Side-chain recognition between an antibody Fv and a bacterial protein

The target is a bacterial pyridoxamine 5'-phosphate oxidase N-terminal domain-containing protein.

Target sequence: MMNEQVKKILENNLWEAATVCSKGFPNVVPVGFKAVLDDGRLAIGDVFLKQTLENIEANHRIAISAFDPKTTEGYQIKGRADYVTDGPVVEKFKALAEELFHGACTTKGAVIITPEKIVVTTPGPDNKKILPLE

Starting Fv, numbered sequentially along each chain: VH: QVQLKQSDAELVKPGASVKISCKASGYTVNDIFIHWVKQKPEQGLDWIGYILSDLNMLKYNEKFKDKVTLTADKSSSTASMHLNSLTSEDSAVYFCKRFRDGQDYWGQGTTLTVSS VL: DILMTQSHKFMSTSVGDRVSITCKASQDVSNFFAWYQQKPGRSPKVLIYSASTRATGVPDRFTGSGSGTDFTLTISNVQSEDLTDYFCQQFVHGRPTFGVGTKLELK

Modelled complex:
């Protein structure tokens, strides 16, 4: 599973989610509806995703970047993305949307991310190191 | 019904720290979705931030980011707010709240008085 | 931050009247907007969310209208218990801001 330091950075900071279309054009969006799941997968709640979902459905590729702006400690998580429209993760994101937006919008589904590679992006001697997936 | 019970009023000296707690009871005790709000007379309501335990999420209003630390303890169904380096500007009533199923739930408020 | 402006700090009315309280947002908040009521010594209570949806248990005499930047809370057939404070709120990015409030008083 993901080590505790990577998990801490992911849980406490905004993510930038990167995907590519079938023609190779990149798309990068900030996401705040996000979670680190107990089994080490990541999740993104779909409130307003459009191009990101189209790209994921075409090729199932995603990269997540997160860093602490005060310390510059950061990680990139590359992996497989799958879209789901039901289940407990979707229900938790629906509850979050209800708390924040009082029904003005909701979560339609979730992107579930299976990590395949974790890269240290922290400036300094550990930069570009590949972390093990435990 | 969901109830939010806050800790008692506090009288503290400048420079001290304080912890205000918010315990949830009733049907929704397994998850903690709590917003914190500050109210001073004539200044209205100021949103402080939220903590959502199910998704391990915290968000702070930048005005309070260096003043406030939010925590949650799932085993006791309690959200807590720590305020540090207290000044008279921190004197206010503090509320915890959540929104669910077309209805809001508010704690009774905790009055904090910072007095020299 | 999105500034929420309630142009009247105080408004006078009589029991049985119809009164409208207004709120203006400094930028477009669509329908991510709520009205709250607060009685002295008590916690706030949501009356209207999503600009026009009455919260559970709120009487029909409370009506919310508007979208974007201009919002109105209308109270028809004012009751004595309605003579209290009303706040507007936006939550368009999950980062709420509130108006300073309008106190409804007996004429």
């Amino acid at each position: 599973m993901m080590n505790e330091q990577v998990k801490k950075i992911l849980e406490n900071n905004l993510w930038e989610a990167a995907t590519v279309c079938s023609k190779g054009f990149p798309n990068v969006v900030p996401v705040g509806f996000k979670a680190v799941l107990d089994d080490g997968r990541l999740a993104i709640g779909d409130v307003f995703l459009k191009q990101t979902l189209e790209n994921i459905e075409a090729n199932h590729r995603i990269a997540i970047s997160a860093f602490d702006p005060k310390t510059t400690e950061g990680y990139q998580i590359k992996g497989r993305a799958d879209y789901v429209t039901d289940g407990p993760v979707v229900e938790k994101f629906k509850a979050l949307a209800e708390e924040l937006f009082h029904g003005a919008c909701t979560t339609k589904g979730a992107v579930i991310i299976t990590p395949e590679k974790i890269v240290v992006t922290t400036p300094g001697p550990d930069n570009k190191k590949i972390l093990p997936l435990e | 019904q969901v109830q939010l019970k806050q800790s008692d009023a506090e009288l503290v000296k400048p420079g001290a720290s304080v912890k205000i707690s918010c315990k949830a009871s009733g049907y929704t005790v397994n998850d903690i979705f709590i917003h914190w709000v500050k109210q001073k007379p004539e200044q209205g309501l100021d949103w402080i931030g939220y903590i959502l335990s199910d998704l391990n999420m915290l968000k702070y209003n930048e005005k309070f980011k260096d003043k406030v630390t939010l925590t949650a303890d799932k085993s006791s169904s309690t959200a807590s707010m720590h305020l540090n380096s207290l000044t008279s500007e921190d004197s206010a009533v503090y509320f915890c709240k959540r929104f669910r199923d077309g209805q809001d739930y508010w704690g009774q408020g905790t009055t904090l008085t910072v007095s020299s | 931050d999105i500034l929420m402006t309630q142009s009247h700090k105080f408004m006078s009315t009589s029991v049985g009247d119809r009164v409208s309280i207004t709120c203006k947002a400094s930028q477009d908040v669509s329908n991510f907007f709520a009205w709250y009521q607060q009685k002295p010594g008590r916690s706030p209570k949501v009356l209207i969310y999503s600009a026009s949806t009455r919260a559970t248990g709120v009487p029909d005499r409370f009506t919310g209208s508007g979208s974007g930047t201009d919002f109105t809370l209308t109270i028809s057939n004012v009751q004595s218990e309605d003579l209290t404070d009303y706040f507007c709120q936006q939550f368009v990015h999950g980062r709420p801001t509130f108006g300073v409030g309008t106190k409804l008083e007996l004429k």

Nothing here is measured experimentally; all structures and binding effects are computational predictions.

The first variant changes VH Leu55 to Phe and VL Phe91 to Leu, and is predicted to be a better binder than the starting Fv. VH Phe55 keeps the leucine's contacts with target Ala35, Phe93 and Leu96 and adds Lys92, suggesting that a ring fills this largely nonpolar site more fully. VL Leu91 still lies against target Phe101 and His102, and VH His35 gains a hydrogen bond to the target Glu99 backbone. Both edits carry forward into the parent, the design on which further edits are made.

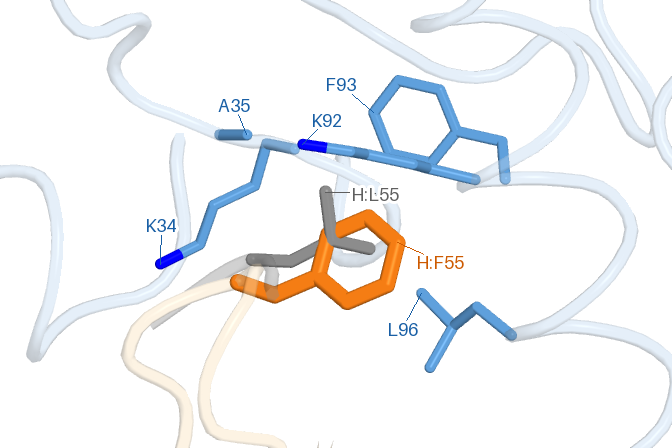
VH Leu55 to Phe beside target Ala35, Lys92, Phe93 and Leu96, with the old side chain gray, the new one orange and target residues blue. The close-ups each come from a single predicted structure, whose polar contacts are dashed; only those that persist from model to model count as bonds in the text.

With VH Leu52 to Tyr, VH Phe55 to Glu and VL Gly94 to Arg, the variant is expected to bind far less avidly than the parent. No reliable complex emerges, so its contacts are unknown. Placing a carboxylate against target Ala35, Phe93 and Leu96 is a plausible cost, although the edits cannot be separated.

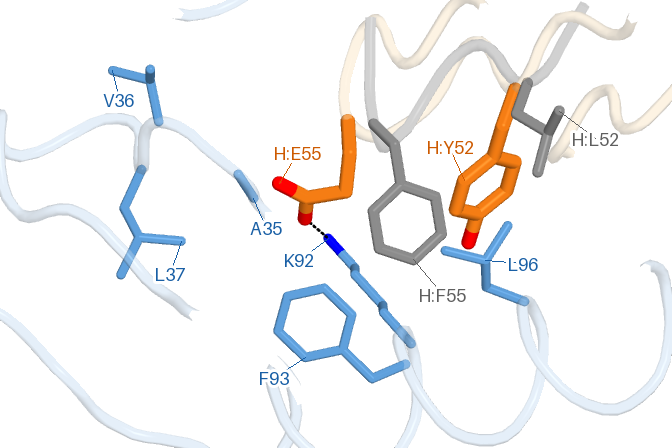
VH Phe55 to Glu and VH Leu52 to Tyr near target Ala35, Lys92, Phe93 and Leu96.

Under VH Arg100 to Lys and VL Leu91 to Tyr, predicted affinity hardly moves. The arginine forms salt bridges with target Glu98 and Glu99, whereas the lysine only grazes Glu98. VL Tyr91 retains target Phe101 and His102, and new contacts from VH His35 and VH Tyr50 may offset the losses. The parent stays.

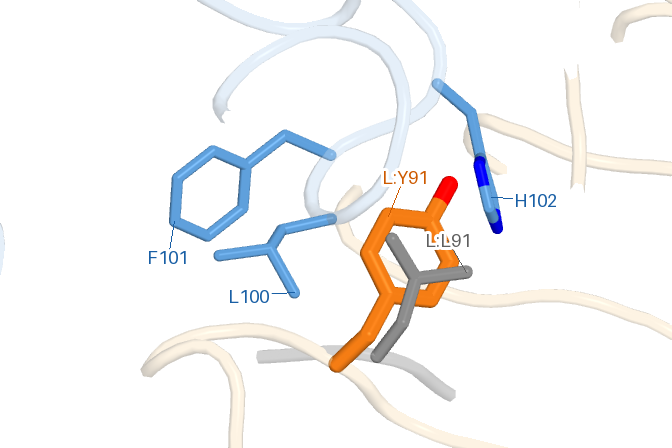
VL Leu91 to Tyr beside target Leu100, Phe101 and His102.

The variant with VH Asn56 to Arg and VH Phe99 to Trp is modelled to be about as good a binder as the parent, which is retained. VH Arg56 replaces a hydrogen bond to target Glu11 with a salt bridge, and VH Trp99 adds a hydrogen bond to target Glu98. However, VH His35 and VH Asp101 lose hydrogen bonds involving the backbone, perhaps cancelling the gains.

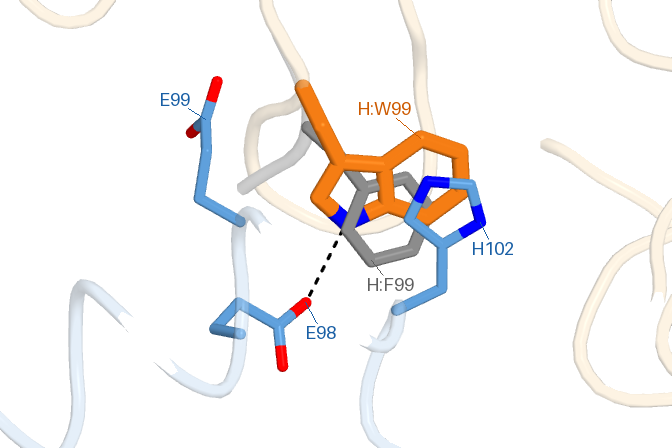
VH Phe99 to Trp beside target Glu98, Glu99 and His102.

Combining VH Asn56 to Tyr with VL His93 to Met gives a variant expected to bind about as well as the parent, and neither edit is kept. VH Tyr56 rests against target Glu11 without the asparagine's hydrogen bond, which therefore seems dispensable. Either residue at VL position 93 only brushes target Phe101.

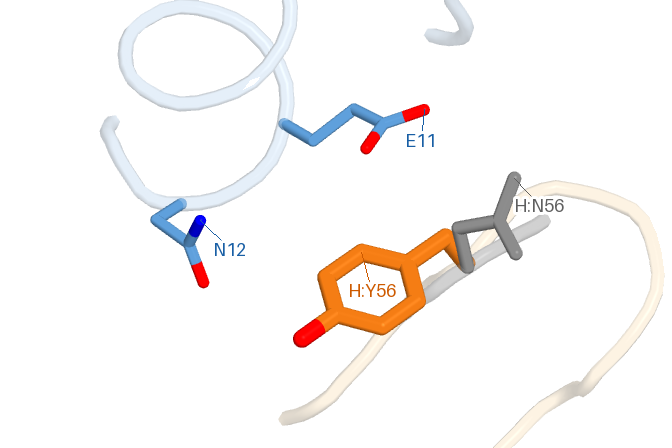
VH Asn56 to Tyr near target Glu11 and Asn12.

Under VL Ser50 to Thr and VL Leu91 to Pro, computed affinity moves downward. The threonine touches target Ala104 but lacks the serine's hydrogen bond to the His102 backbone. The proline gives up target Phe101 and His102, probably because its compact ring cannot reach them, and VH Arg98 loses its salt bridge with target Glu99.

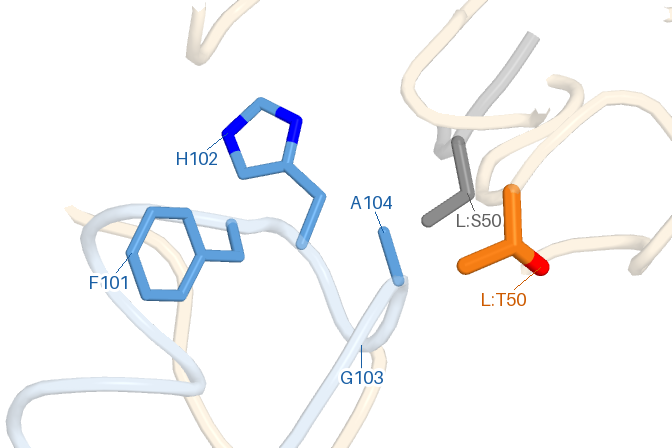
VL Ser50 to Thr beside target Phe101, His102, Gly103 and Ala104.

A variant carrying VH Phe99 to Leu, VL Asn31 to Arg and VL Ser50 to Trp is predicted to be a far worse binder than the parent. It cannot be placed on the target with confidence. Removing the ring that lies against target Glu98 and His102 could be responsible, as could crowding the target's His102 to Ala104 loop with two larger side chains.

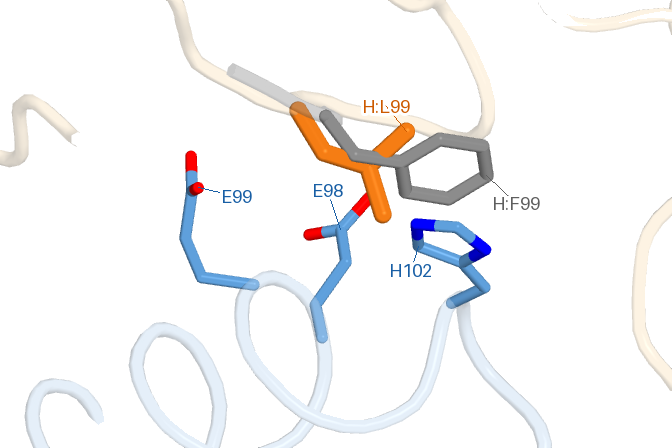
VH Phe99 to Leu near target Glu98, Glu99 and His102.

With VH Phe55 to Met, VH Gly102 to Ile and VL Tyr49 to Phe, the variant is predicted to bind less avidly than the parent. VH Met55 keeps target Ala35, Lys92 and Phe93 but loses Leu96, and the VH His35 hydrogen bond disappears. VH Ile102 gains a backbone hydrogen bond to target Glu98, while VL Phe49 still meets target His102. A flexible methionine may fill its site less well than a ring.

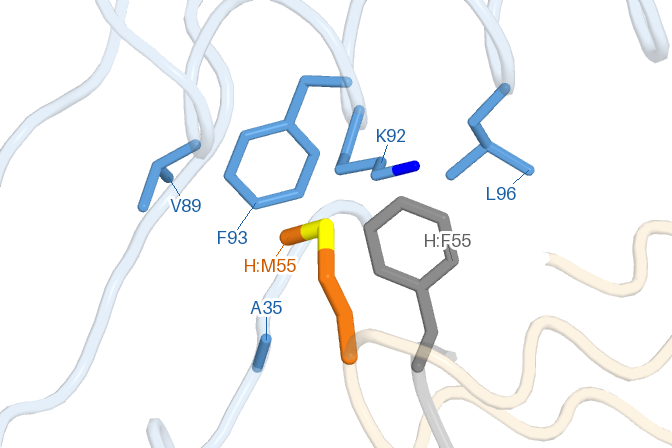
VH Phe55 to Met among target Ala35, Lys92, Phe93 and Leu96.

Under VH Phe99 to His and VL Leu91 to Asn, predicted affinity falls steeply, and no credible binding arrangement is found. Both parent residues lie against target His102, and VL Leu91 also covers target Phe101. Smaller, more polar replacements presumably deprive this patch of its nonpolar partners.

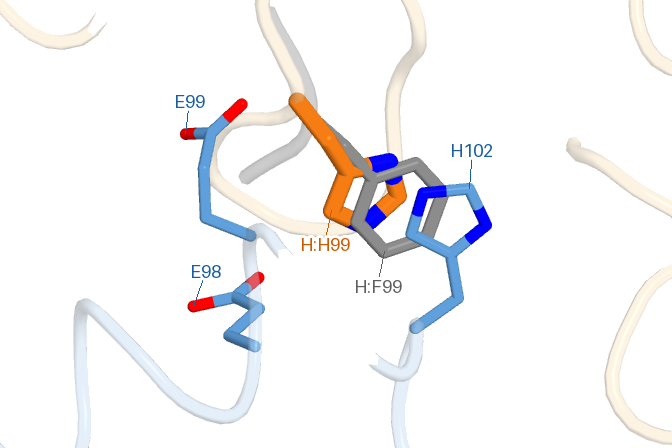
VH Phe99 to His near target Glu98, Glu99 and His102.

The variant with VH Tyr50 to Phe and VH Leu52 to Tyr is predicted to be a far better binder than the parent, and takes its place. Without the hydroxyl, VH Phe50 contacts target Leu96 as well as Leu100. VH Tyr52 keeps Leu96 and adds a hydrogen bond to the target Lys92 backbone, while VH Phe33 replaces VH Phe55 against Leu96. The pair seems to put nonpolar surface against the leucines and a hydroxyl where it has a partner. Since VH Tyr52 also appears in the second variant, the loss there probably owes more to the accompanying edits.

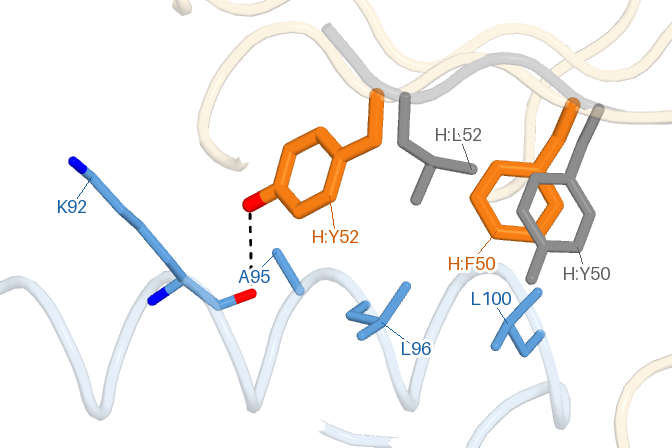
VH Leu52 to Tyr and VH Tyr50 to Phe beside target Lys92, Ala95, Leu96 and Leu100.

Changing VH Asp54 to Thr and VL Phe32 to Trp gives a variant expected to bind less avidly than the new parent. VH Thr54 still touches target Lys92, and VL Trp32 adds target Phe48 to its contacts with Phe101, Ala104 and Cys105. These contacts do not explain the decline, though removing a negative charge beside the lysine may contribute.

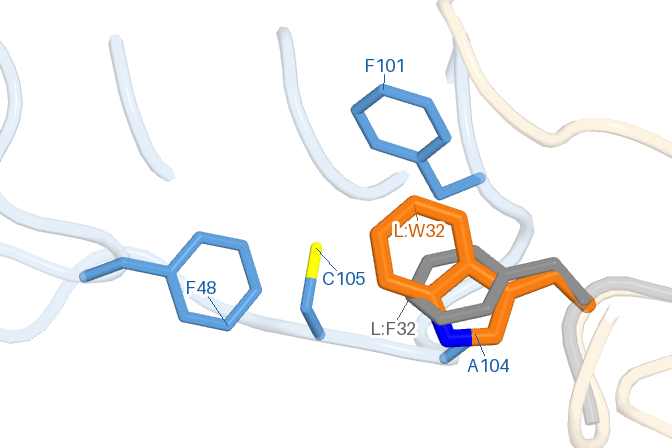
VL Phe32 to Trp among target Phe48, Phe101, Ala104 and Cys105.

Under VH Phe55 to Tyr and VH Arg98 to His, modelled affinity drops sharply. VH Tyr55 exchanges target Phe93 for Leu37, and VH His98 cannot maintain the arginine's salt bridge with target Glu99. The Fv shifts on the target, and VH His35 and VH Tyr52 lose their hydrogen bonds to its backbone. Either edit could cause the displacement.

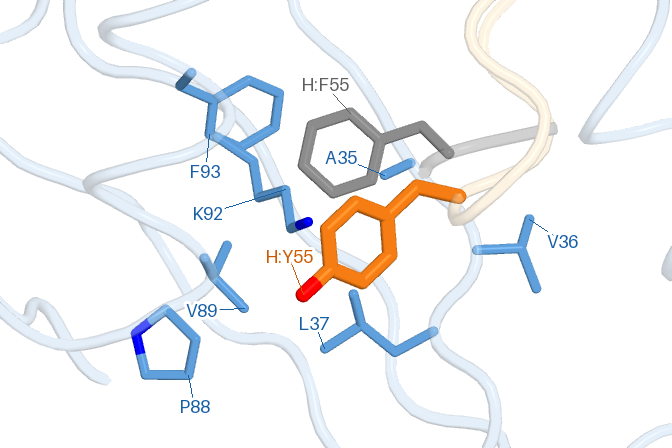
VH Phe55 to Tyr near target Ala35, Leu37, Lys92 and Phe93.

The variant combining VH Asp54 to Glu, VH Gly102 to Lys and VL Tyr49 to Thr is computed to be a better binder than the parent, and succeeds it. VH Glu54 forms a salt bridge with target Lys92, presumably through its extra methylene of reach. VH Lys102 gains a backbone hydrogen bond to target Glu98; VH Ile102 makes one too, so that bond alone does not ensure a gain. VL Thr49 keeps target His102, while VL Ser50 moves its hydrogen bond from that residue's backbone to the backbone of Ala104. No single edit can be credited.

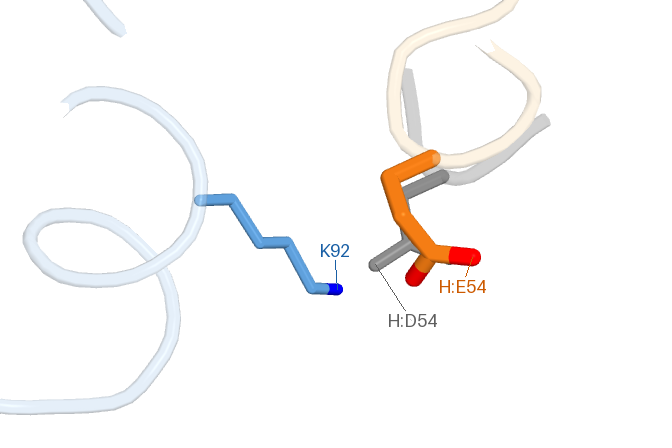
VH Asp54 to Glu beside target Lys92.

With VH Phe99 to Trp and VL Gly94 to Leu, the variant is predicted to bind less avidly than this parent. VH Trp99 again bonds to target Glu98, and again VH His35 and VH Asp101 lose hydrogen bonds; VH Arg100 also loses its salt bridge with target Glu99. VL Leu94 makes only glancing contact. The larger ring appears to gain one interaction at its neighbors' expense.

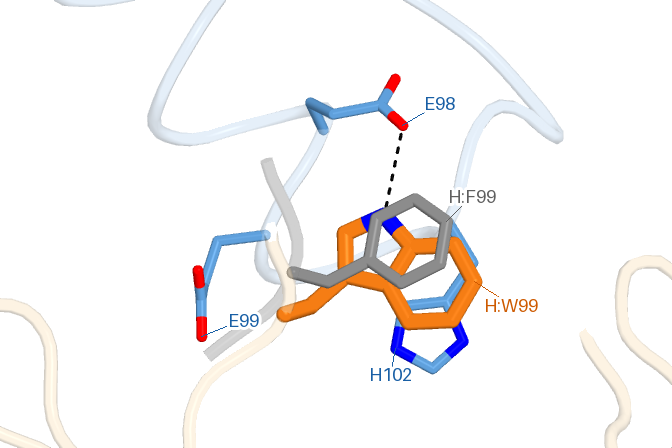
VH Phe99 to Trp against target Glu98, Glu99 and His102.

Under VH Phe50 to Val and VH Phe55 to Tyr, predicted affinity moves far downward. The short valine loses target Leu96 and Leu100. VH Tyr55 keeps the phenylalanine's partners, but the VH Tyr52 hydrogen bond and the VH Arg100 salt bridge disappear. Both variants containing VH Tyr55 lose that hydrogen bond, suggesting that the added hydroxyl disturbs the local fit.

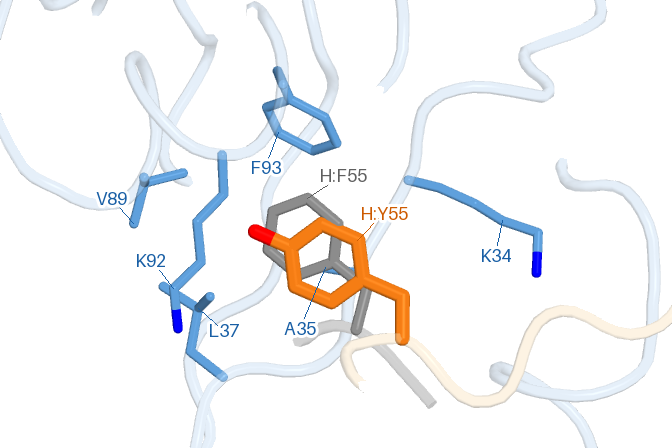
VH Phe55 to Tyr among target Ala35, Leu37, Lys92 and Phe93.

A variant with VH Tyr52 to His, VH Phe55 to Trp and VL Leu91 to Met is predicted to be a far worse binder than the parent. VH His52 loses both the target Lys92 backbone bond and the Leu96 contact, and the VH Arg100 salt bridge breaks. VH Trp55 extends to target Leu37 and VL Met91 preserves the leucine's contacts, so the shorter ring at VH position 52 is a likely contributor.

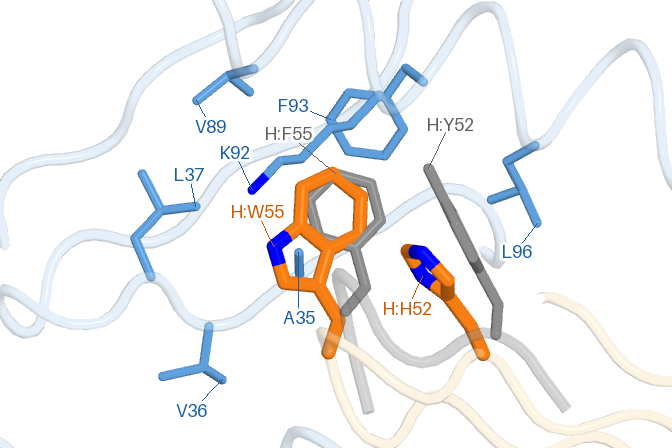
VH Phe55 to Trp and VH Tyr52 to His near target Ala35, Leu37, Lys92, Phe93 and Leu96.

The best design overall carries VH Phe50, Tyr52, Glu54, Phe55 and Lys102 with VL Thr49 and Leu91. It has a confidently modelled interface and is predicted to bind far better than the starting Fv.

Final sequence: VH: QVQLKQSDAELVKPGASVKISCKASGYTVNDIFIHWVKQKPEQGLDWIGFIYSEFNMLKYNEKFKDKVTLTADKSSSTASMHLNSLTSEDSAVYFCKRFRDKQDYWGQGTTLTVSS VL: DILMTQSHKFMSTSVGDRVSITCKASQDVSNFFAWYQQKPGRSPKVLITSASTRATGVPDRFTGSGSGTDFTLTISNVQSEDLTDYFCQQLVHGRPTFGVGTKLELK

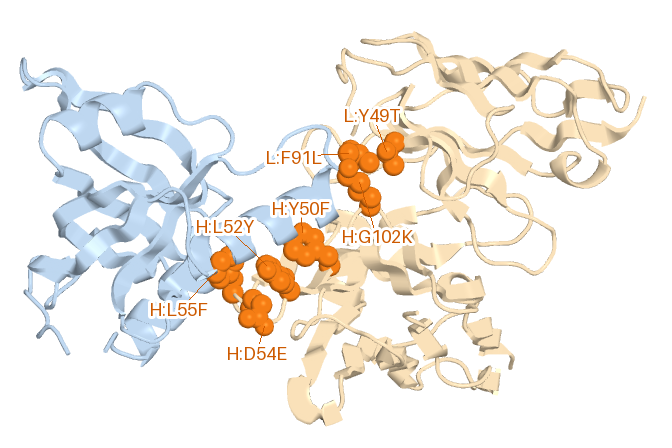
The final complex, with the target pale blue, the Fv pale orange and side chains that differ from the start as orange spheres.

The predictions favor a binder that covers the target helix around Lys92 to Phe101 with closely fitted aromatic rings. Phe at VH 50 suits target Leu96 and Leu100, Tyr at VH 52 bonds to the target Lys92 backbone, and Phe at VH 55 fits against target Ala35 and Phe93. Toward the following loop, they favor Phe at VH 99 and VL 32 and a sizeable hydrophobic residue such as Leu at VL 91, together covering target Phe101 and His102. Complementary charges accompany this packing: VH Glu54 faces target Lys92, and VH Arg98 faces target Glu99, as does the more replaceable VH Arg100. VH 56 and VL 93 appear tolerant.

With the caution that edits always come in combination, the predictions disfavor shortening the rings at VH 50, 52 and 99, replacing VH Phe55 with a charged, flexible or larger residue, and placing Pro or Asn at VL 91. Extra bulk also appears unhelpful, since no variant introducing tryptophan improves predicted binding, even where it adds contacts.